The target was an antibiotic biosynthesis monooxygenase from Chelatococcus asaccharovorans, possibly just one domain of it. The site spanned helices and neighboring strands, with nonpolar side chains bordered by charged ones.

Target sequence: MTGIIEIVHFRLTSGSSEEDFLEEAKKASRFLQSCQGFVRRHLSKGGDGAWIDHVEWTDMEAARAAADALMKAPSLAAFIAAIDASSAVMAHNRLMLMAE

Starting 94-residue minibinder: SYEGLTPEEKEKRERLDEALEIFTFNFALAYARIKPKEKPKAMELYEKVKKAAEKNVEKGEKALRKFIKKFQKEKNPGFKILKELLEEALGNIQ

All structures and outcomes here were computed, and none was tested experimentally. Each mutant was made from, and compared with, the best design so far, called the reference.

The first mutant combined A28V and M43Q. Binder A28, on helix 1, had touched target M71, and M43, on helix 2, had touched target M71 and K72. Predicted binding was greatly reduced. V28 met target L70 and I80 instead, Q43 made little contact, and binder F25 left target V8 and A88. The branched valine may have displaced helix 1, though glutamine could share the blame.

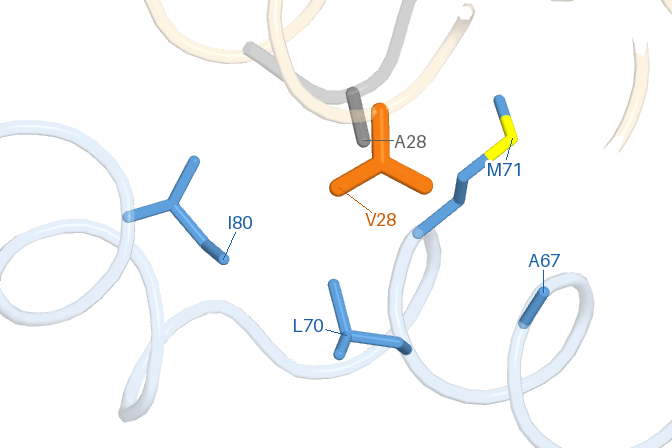
A28V near target A67, L70, M71 and I80, with the old side chain gray, the new one orange and target residues blue. In every panel, a dashed line is a polar contact in that particular model; a bond that most other predictions lack is treated as absent in the text.

E21W and E47W replaced two glutamates: E21 had rested on target M60 and formed a salt bridge with R64, while E47 had paired with target K72, close to the like-charged D68. Predicted binding was sharply reduced. W21 spread from target M60 and R64 to M90 and H92, and W47 lay on D68 and K72, but binder T24 lost target A67. The bulky rings perhaps propped the surfaces apart.

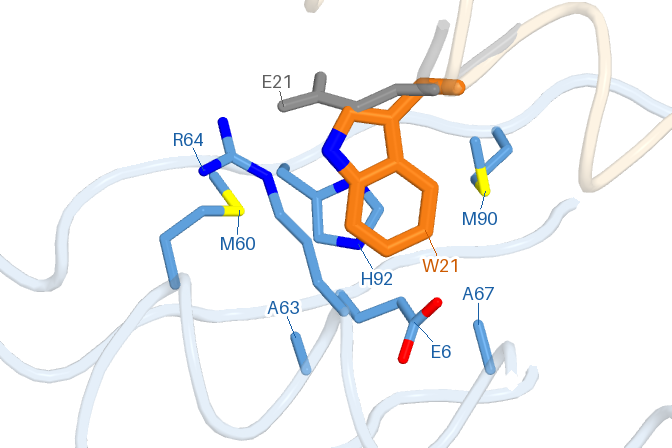
E21W with target M60, R64, A67, M90 and H92.

E21Q removed that same glutamate's charge, and F27R replaced a ring lying on target M71. The mutant showed reduced predicted binding. In a different pose, Q21 had no lasting contact and R27 formed a salt bridge with target D68. That pairing apparently did not repay the lost contacts.

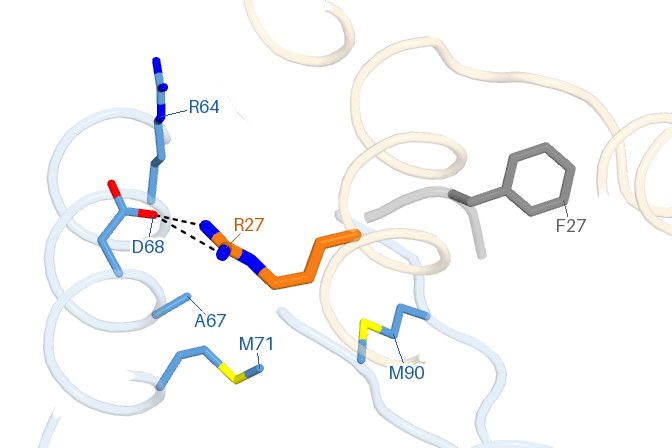
F27R with target A67, D68, M71 and M90, the old binder laid onto the new pose.

A28I enlarged the alanine facing target M71, and R33M replaced an arginine hydrogen-bonded to the backbone of target A81 and I83. Predicted binding was reduced by a wide margin. I28 touched target A67, M71 and I80, M33 only grazed A85, and binder T24 lost A67. Crowding at position 28 was plausible, although the hydrogen bonds had gone too.

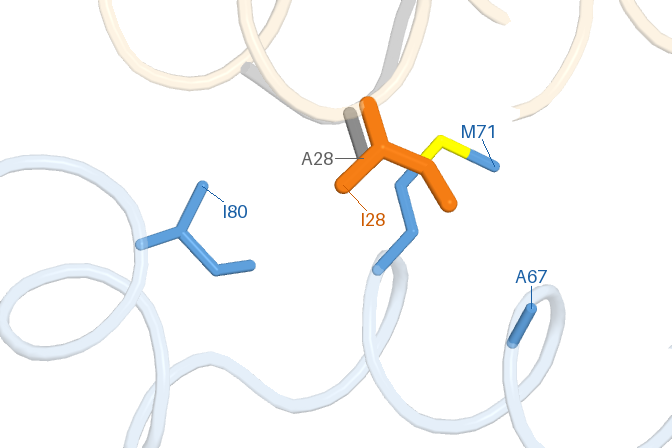
A28I with target A67, M71 and I80.

F25S and A28W swapped large and small on helix 1. F25 had nestled against target V8, A88 and M90, and A28 against M71. Predicted binding was greatly reduced, and the binder could not be placed reliably. Serine probably left a nonpolar patch uncovered, while tryptophan may have lacked room.

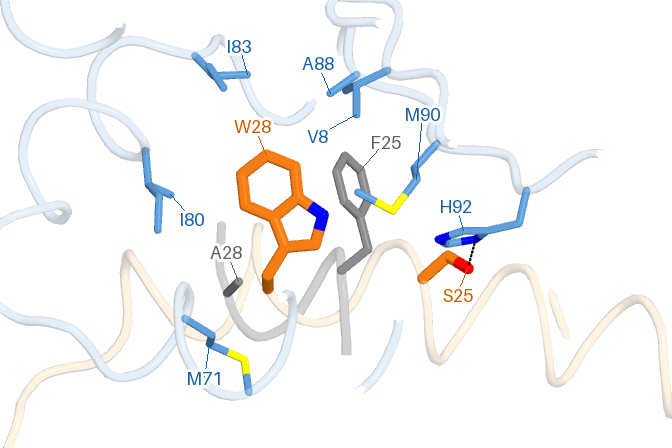
A28W and F25S with target V8, M71, I80, A88 and M90.

Next came E21Y, at the glutamate beside target M60 and R64, with M43Q, at the methionine beside target M71 and K72. A large reduction in predicted binding followed, with no dependable pose. Tyrosine may have been too bulky, but M43Q had now appeared in two weaker mutants.

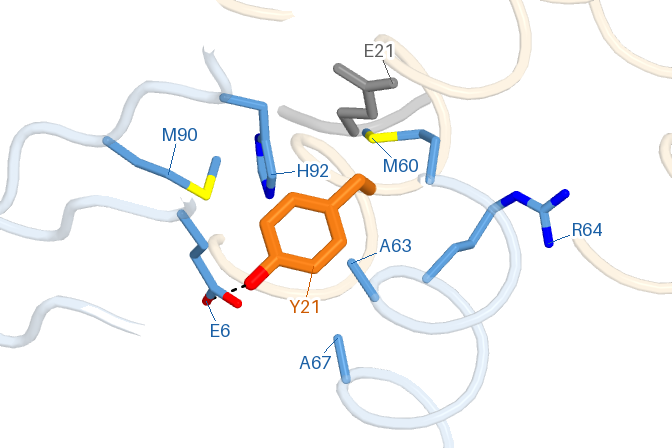
E21Y with target M60, R64, A67, M90 and H92.

E21A trimmed the side chain that bridged to target R64, and I81Y replaced a helix 4 isoleucine touching target A85 and S86. Predicted binding was improved, and both mutations entered the reference. A21 lightly brushed target M60, R64, A67, M90 and H92, and Y81 touched S86. Binder S1 and Y2 gained hydrogen bonds to target E61, while A32 and R33 lost contacts with A81. Alanine may have let helix 1 settle more favorably, though neither mutation was tested alone.

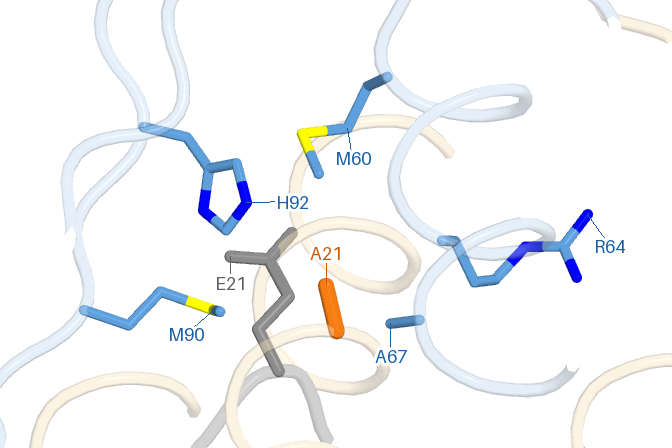
E21A with target M60, R64, A67, M90 and H92.

L20R changed a leucine resting on target R64, and Y81H changed the tyrosine at target S86. Predicted binding was strongly reduced, leaving the pose uncertain. Repulsion between the new arginine and target R64 was one possible cause.

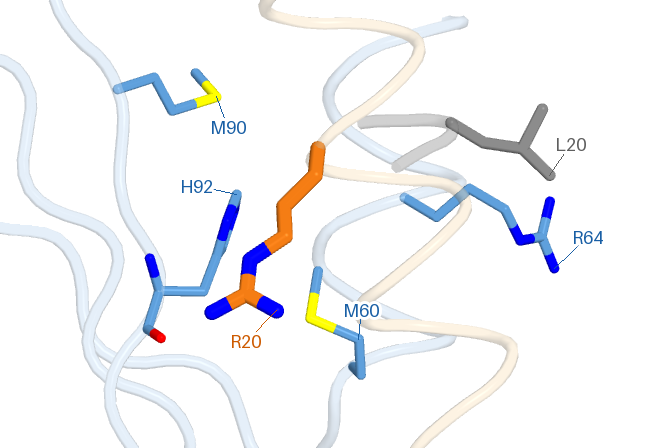
L20R with target M60, R64, M90 and H92, the mutant laid onto the earlier pose.

E18D shortened a glutamate lying on target M60 and H92. Its partner, Y46T, removed a helix 2 ring that covered target M71 and hydrogen-bonded to D68. Here predicted binding was greatly reduced, and no trustworthy pose emerged. Both replacements may have been too short to reach the target.

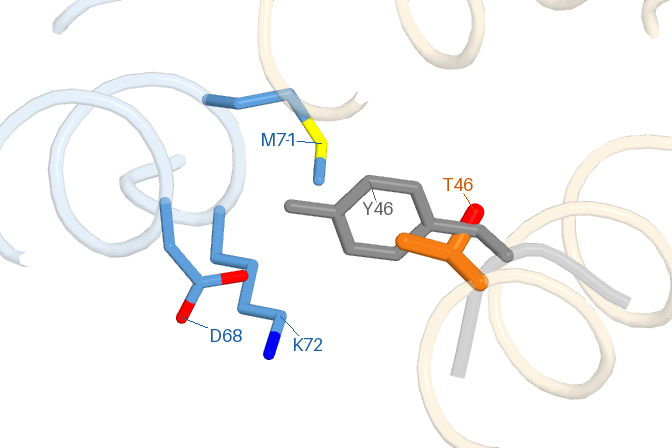
Y46T with target D68, M71 and K72, the mutant laid onto the earlier pose.

F25W enlarged the ring on target V8, A88 and M90, while E47L removed the charge between target D68 and K72. Predicted binding was essentially unchanged, so the reference stayed. W25 kept target M90 and reached L70 and I80, whereas L47 made no persistent contact. The patch seemed to accept either ring, and the salt bridge to K72 looked dispensable.

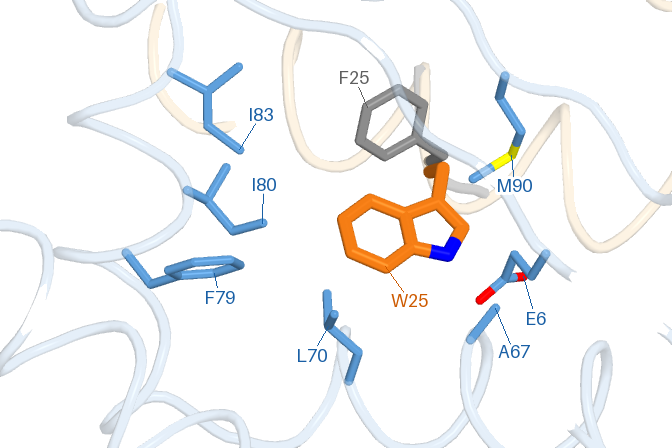
F25W with target L70, I80, I83 and M90.

Y2E altered the loop tyrosine that lay on target E61 and hydrogen-bonded to its backbone. A28M lengthened the alanine, which now touched target M71 and I80. Predicted binding was reduced. E2 lost its hold, perhaps repelled by target E61, while M28 added L70. Once again, more contact at position 28 came without a better outcome.

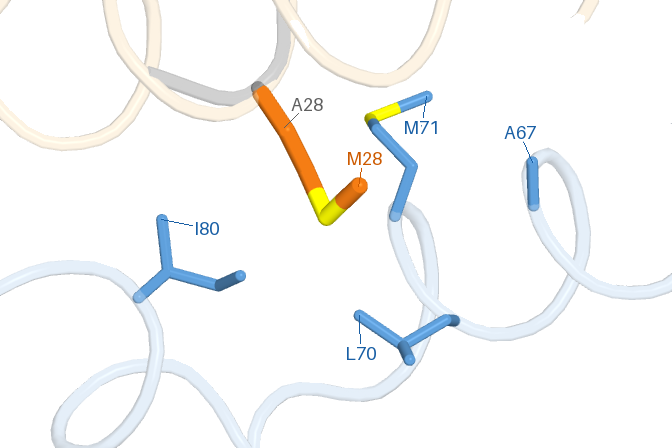
A28M with target A67, L70, M71 and I80.

K50R changed a helix 2 lysine near the like-charged target R64, and Y81M replaced the ring on target S86. This left predicted binding about unchanged, and neither was kept. R50 paired with target D68 but approached K72, so attraction and repulsion may have cancelled. M81 made no stable contact, suggesting that the tyrosine's contact mattered little.

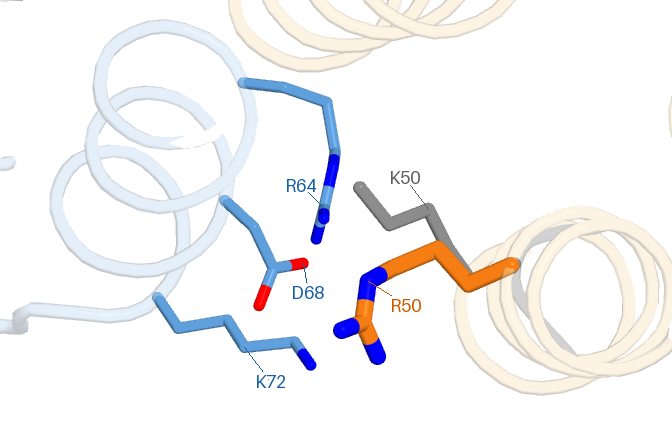
K50R with target R64, D68 and K72.

F27Y added a hydroxyl to the ring on target M71. R33Q replaced the arginine, now touching target A85 and hydrogen-bonded to the backbone of I83. Predicted binding was again roughly unchanged, and the reference stood. Y27 stayed on target M71, and Q33 bonded to the backbone of A81, so each apparently filled its predecessor's role.

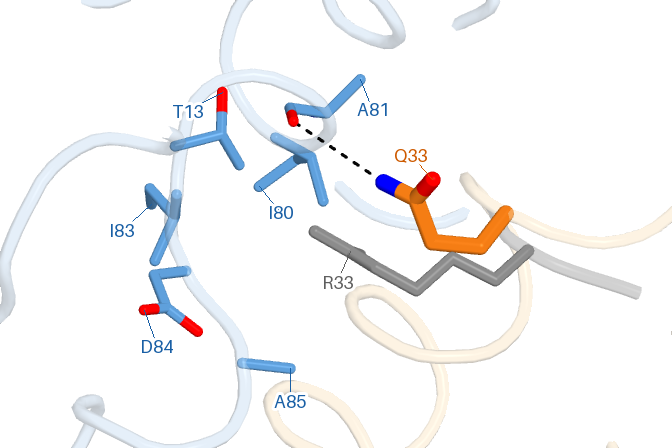
R33Q with target I80, A81, I83 and A85.

L20F put a ring in place of the leucine on target R64, and Y46F removed the hydroxyl bonded to target D68 from the ring on M71. Predicted binding was improved, and this mutant became the reference. F20 lay on R64 and F46 kept M71. Binder I22 gained target H92, and E54 formed a salt bridge with R64. Aromatic faces suit both arginine and methionine, so either mutation could have helped; the hydrogen bond to D68 appeared unnecessary.

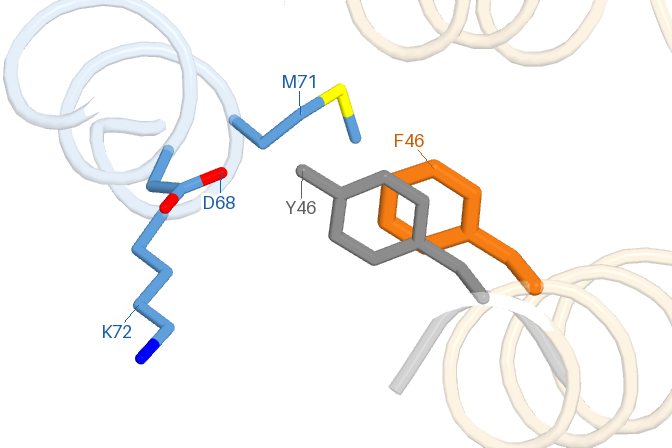
Y46F with target D68, M71 and K72.

Y2L replaced the tyrosine holding target E61, and F46D replaced the ring on target M71. The reduction in predicted binding was large. The pose shifted, neither new residue kept a contact, and binder S1 and I22 lost target E61 and H92. Aspartate was probably a poor match for a methionine flanked by acidic D68.

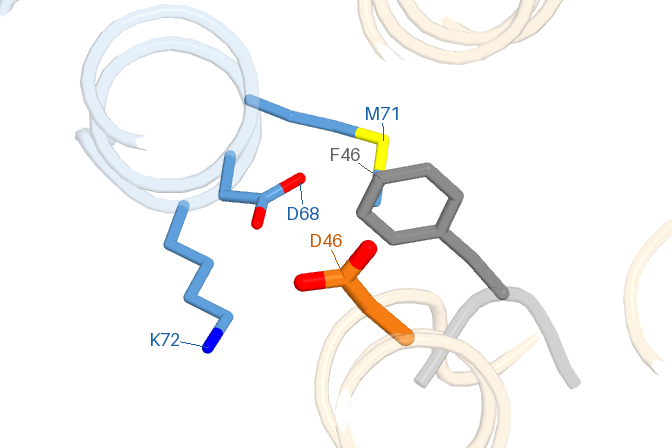
F46D with target D68, M71 and K72, the old binder laid onto the new pose.

R13A removed a positive charge near target R64, and D17I removed a salt bridge to it. Predicted binding was greatly reduced. A13 had no regular contact, I17 lay on target M60 and R64, and binder S1 and Y2 let go of E61. Losing the salt bridge may have outweighed any relief from repulsion.

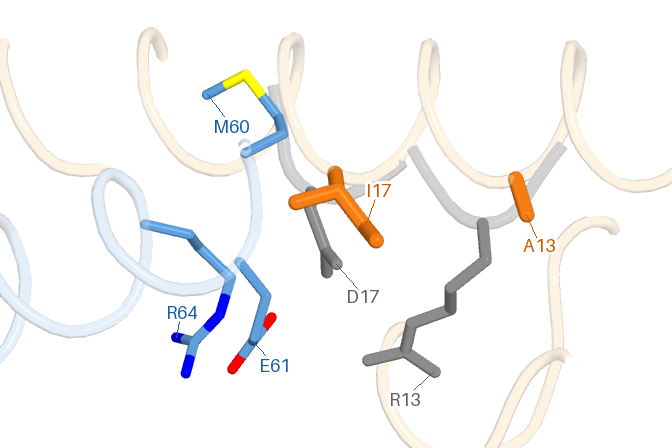
D17I and R13A with target M60, E61 and R64.

A21Q enlarged the alanine that skimmed target M60, R64 and their neighbors, while Q72E charged a helix 3 glutamine that scarcely reached target V89. Predicted binding was heavily reduced, with no reliable pose. Crowding at position 21 would fit the earlier mutants, although Q72E could have contributed.

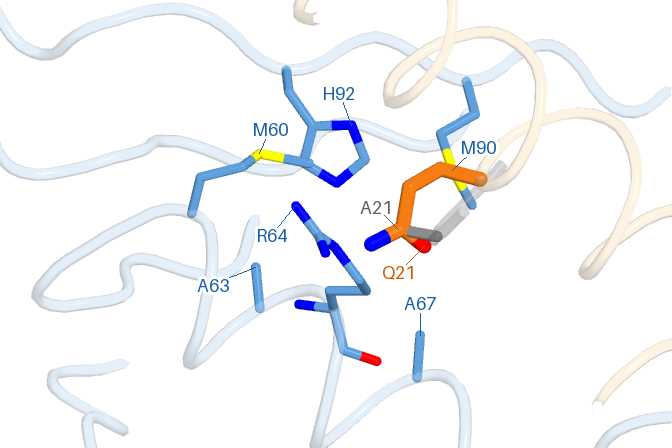
A21Q with target M60, R64, A67, M90 and H92.

The best design overall carried L20F, E21A, Y46F and I81Y. Its predicted binding was greatly improved over the start, and its interface was modelled with confidence.

Final sequence: SYEGLTPEEKEKRERLDEAFAIFTFNFALAYARIKPKEKPKAMELFEKVKKAAEKNVEKGEKALRKFIKKFQKEKNPGFKYLKELLEEALGNIQ

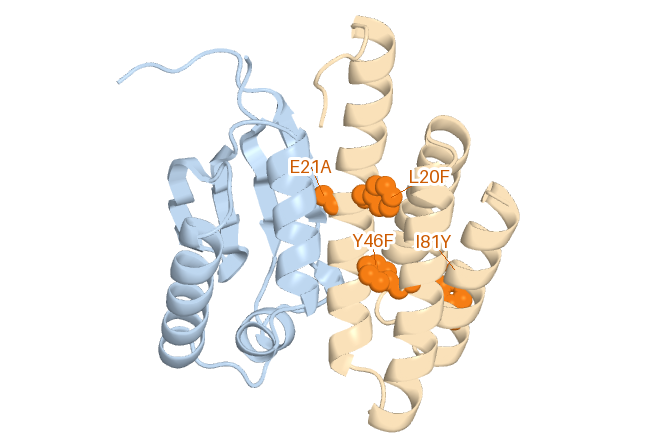
The final complex, with the target pale blue, the binder pale orange and side chains that differ from the start as orange spheres.

Because mutations came in pairs, the lessons for single positions remained inferences. The predictions favored an interface carried by binder helix 1 and supported by helix 2, with aromatic rings at position 25 for target V8, A88 and M90, and at 27 and 46 for target M71. Nonpolar I22 and L29 extended this surface to target H92, I83 and A85. Around target R64, they favored a ring at binder position 20 and acids at 17 and 54, and at target E61 they favored binder Y2. Alanine fared best at binder positions 21 and 28, while 33, 47, 50 and 81 tolerated some change. The changes to avoid, by these predictions, were added bulk at 21 or 28, small polar or charged replacements for the rings, and a positive charge at 20 facing target R64.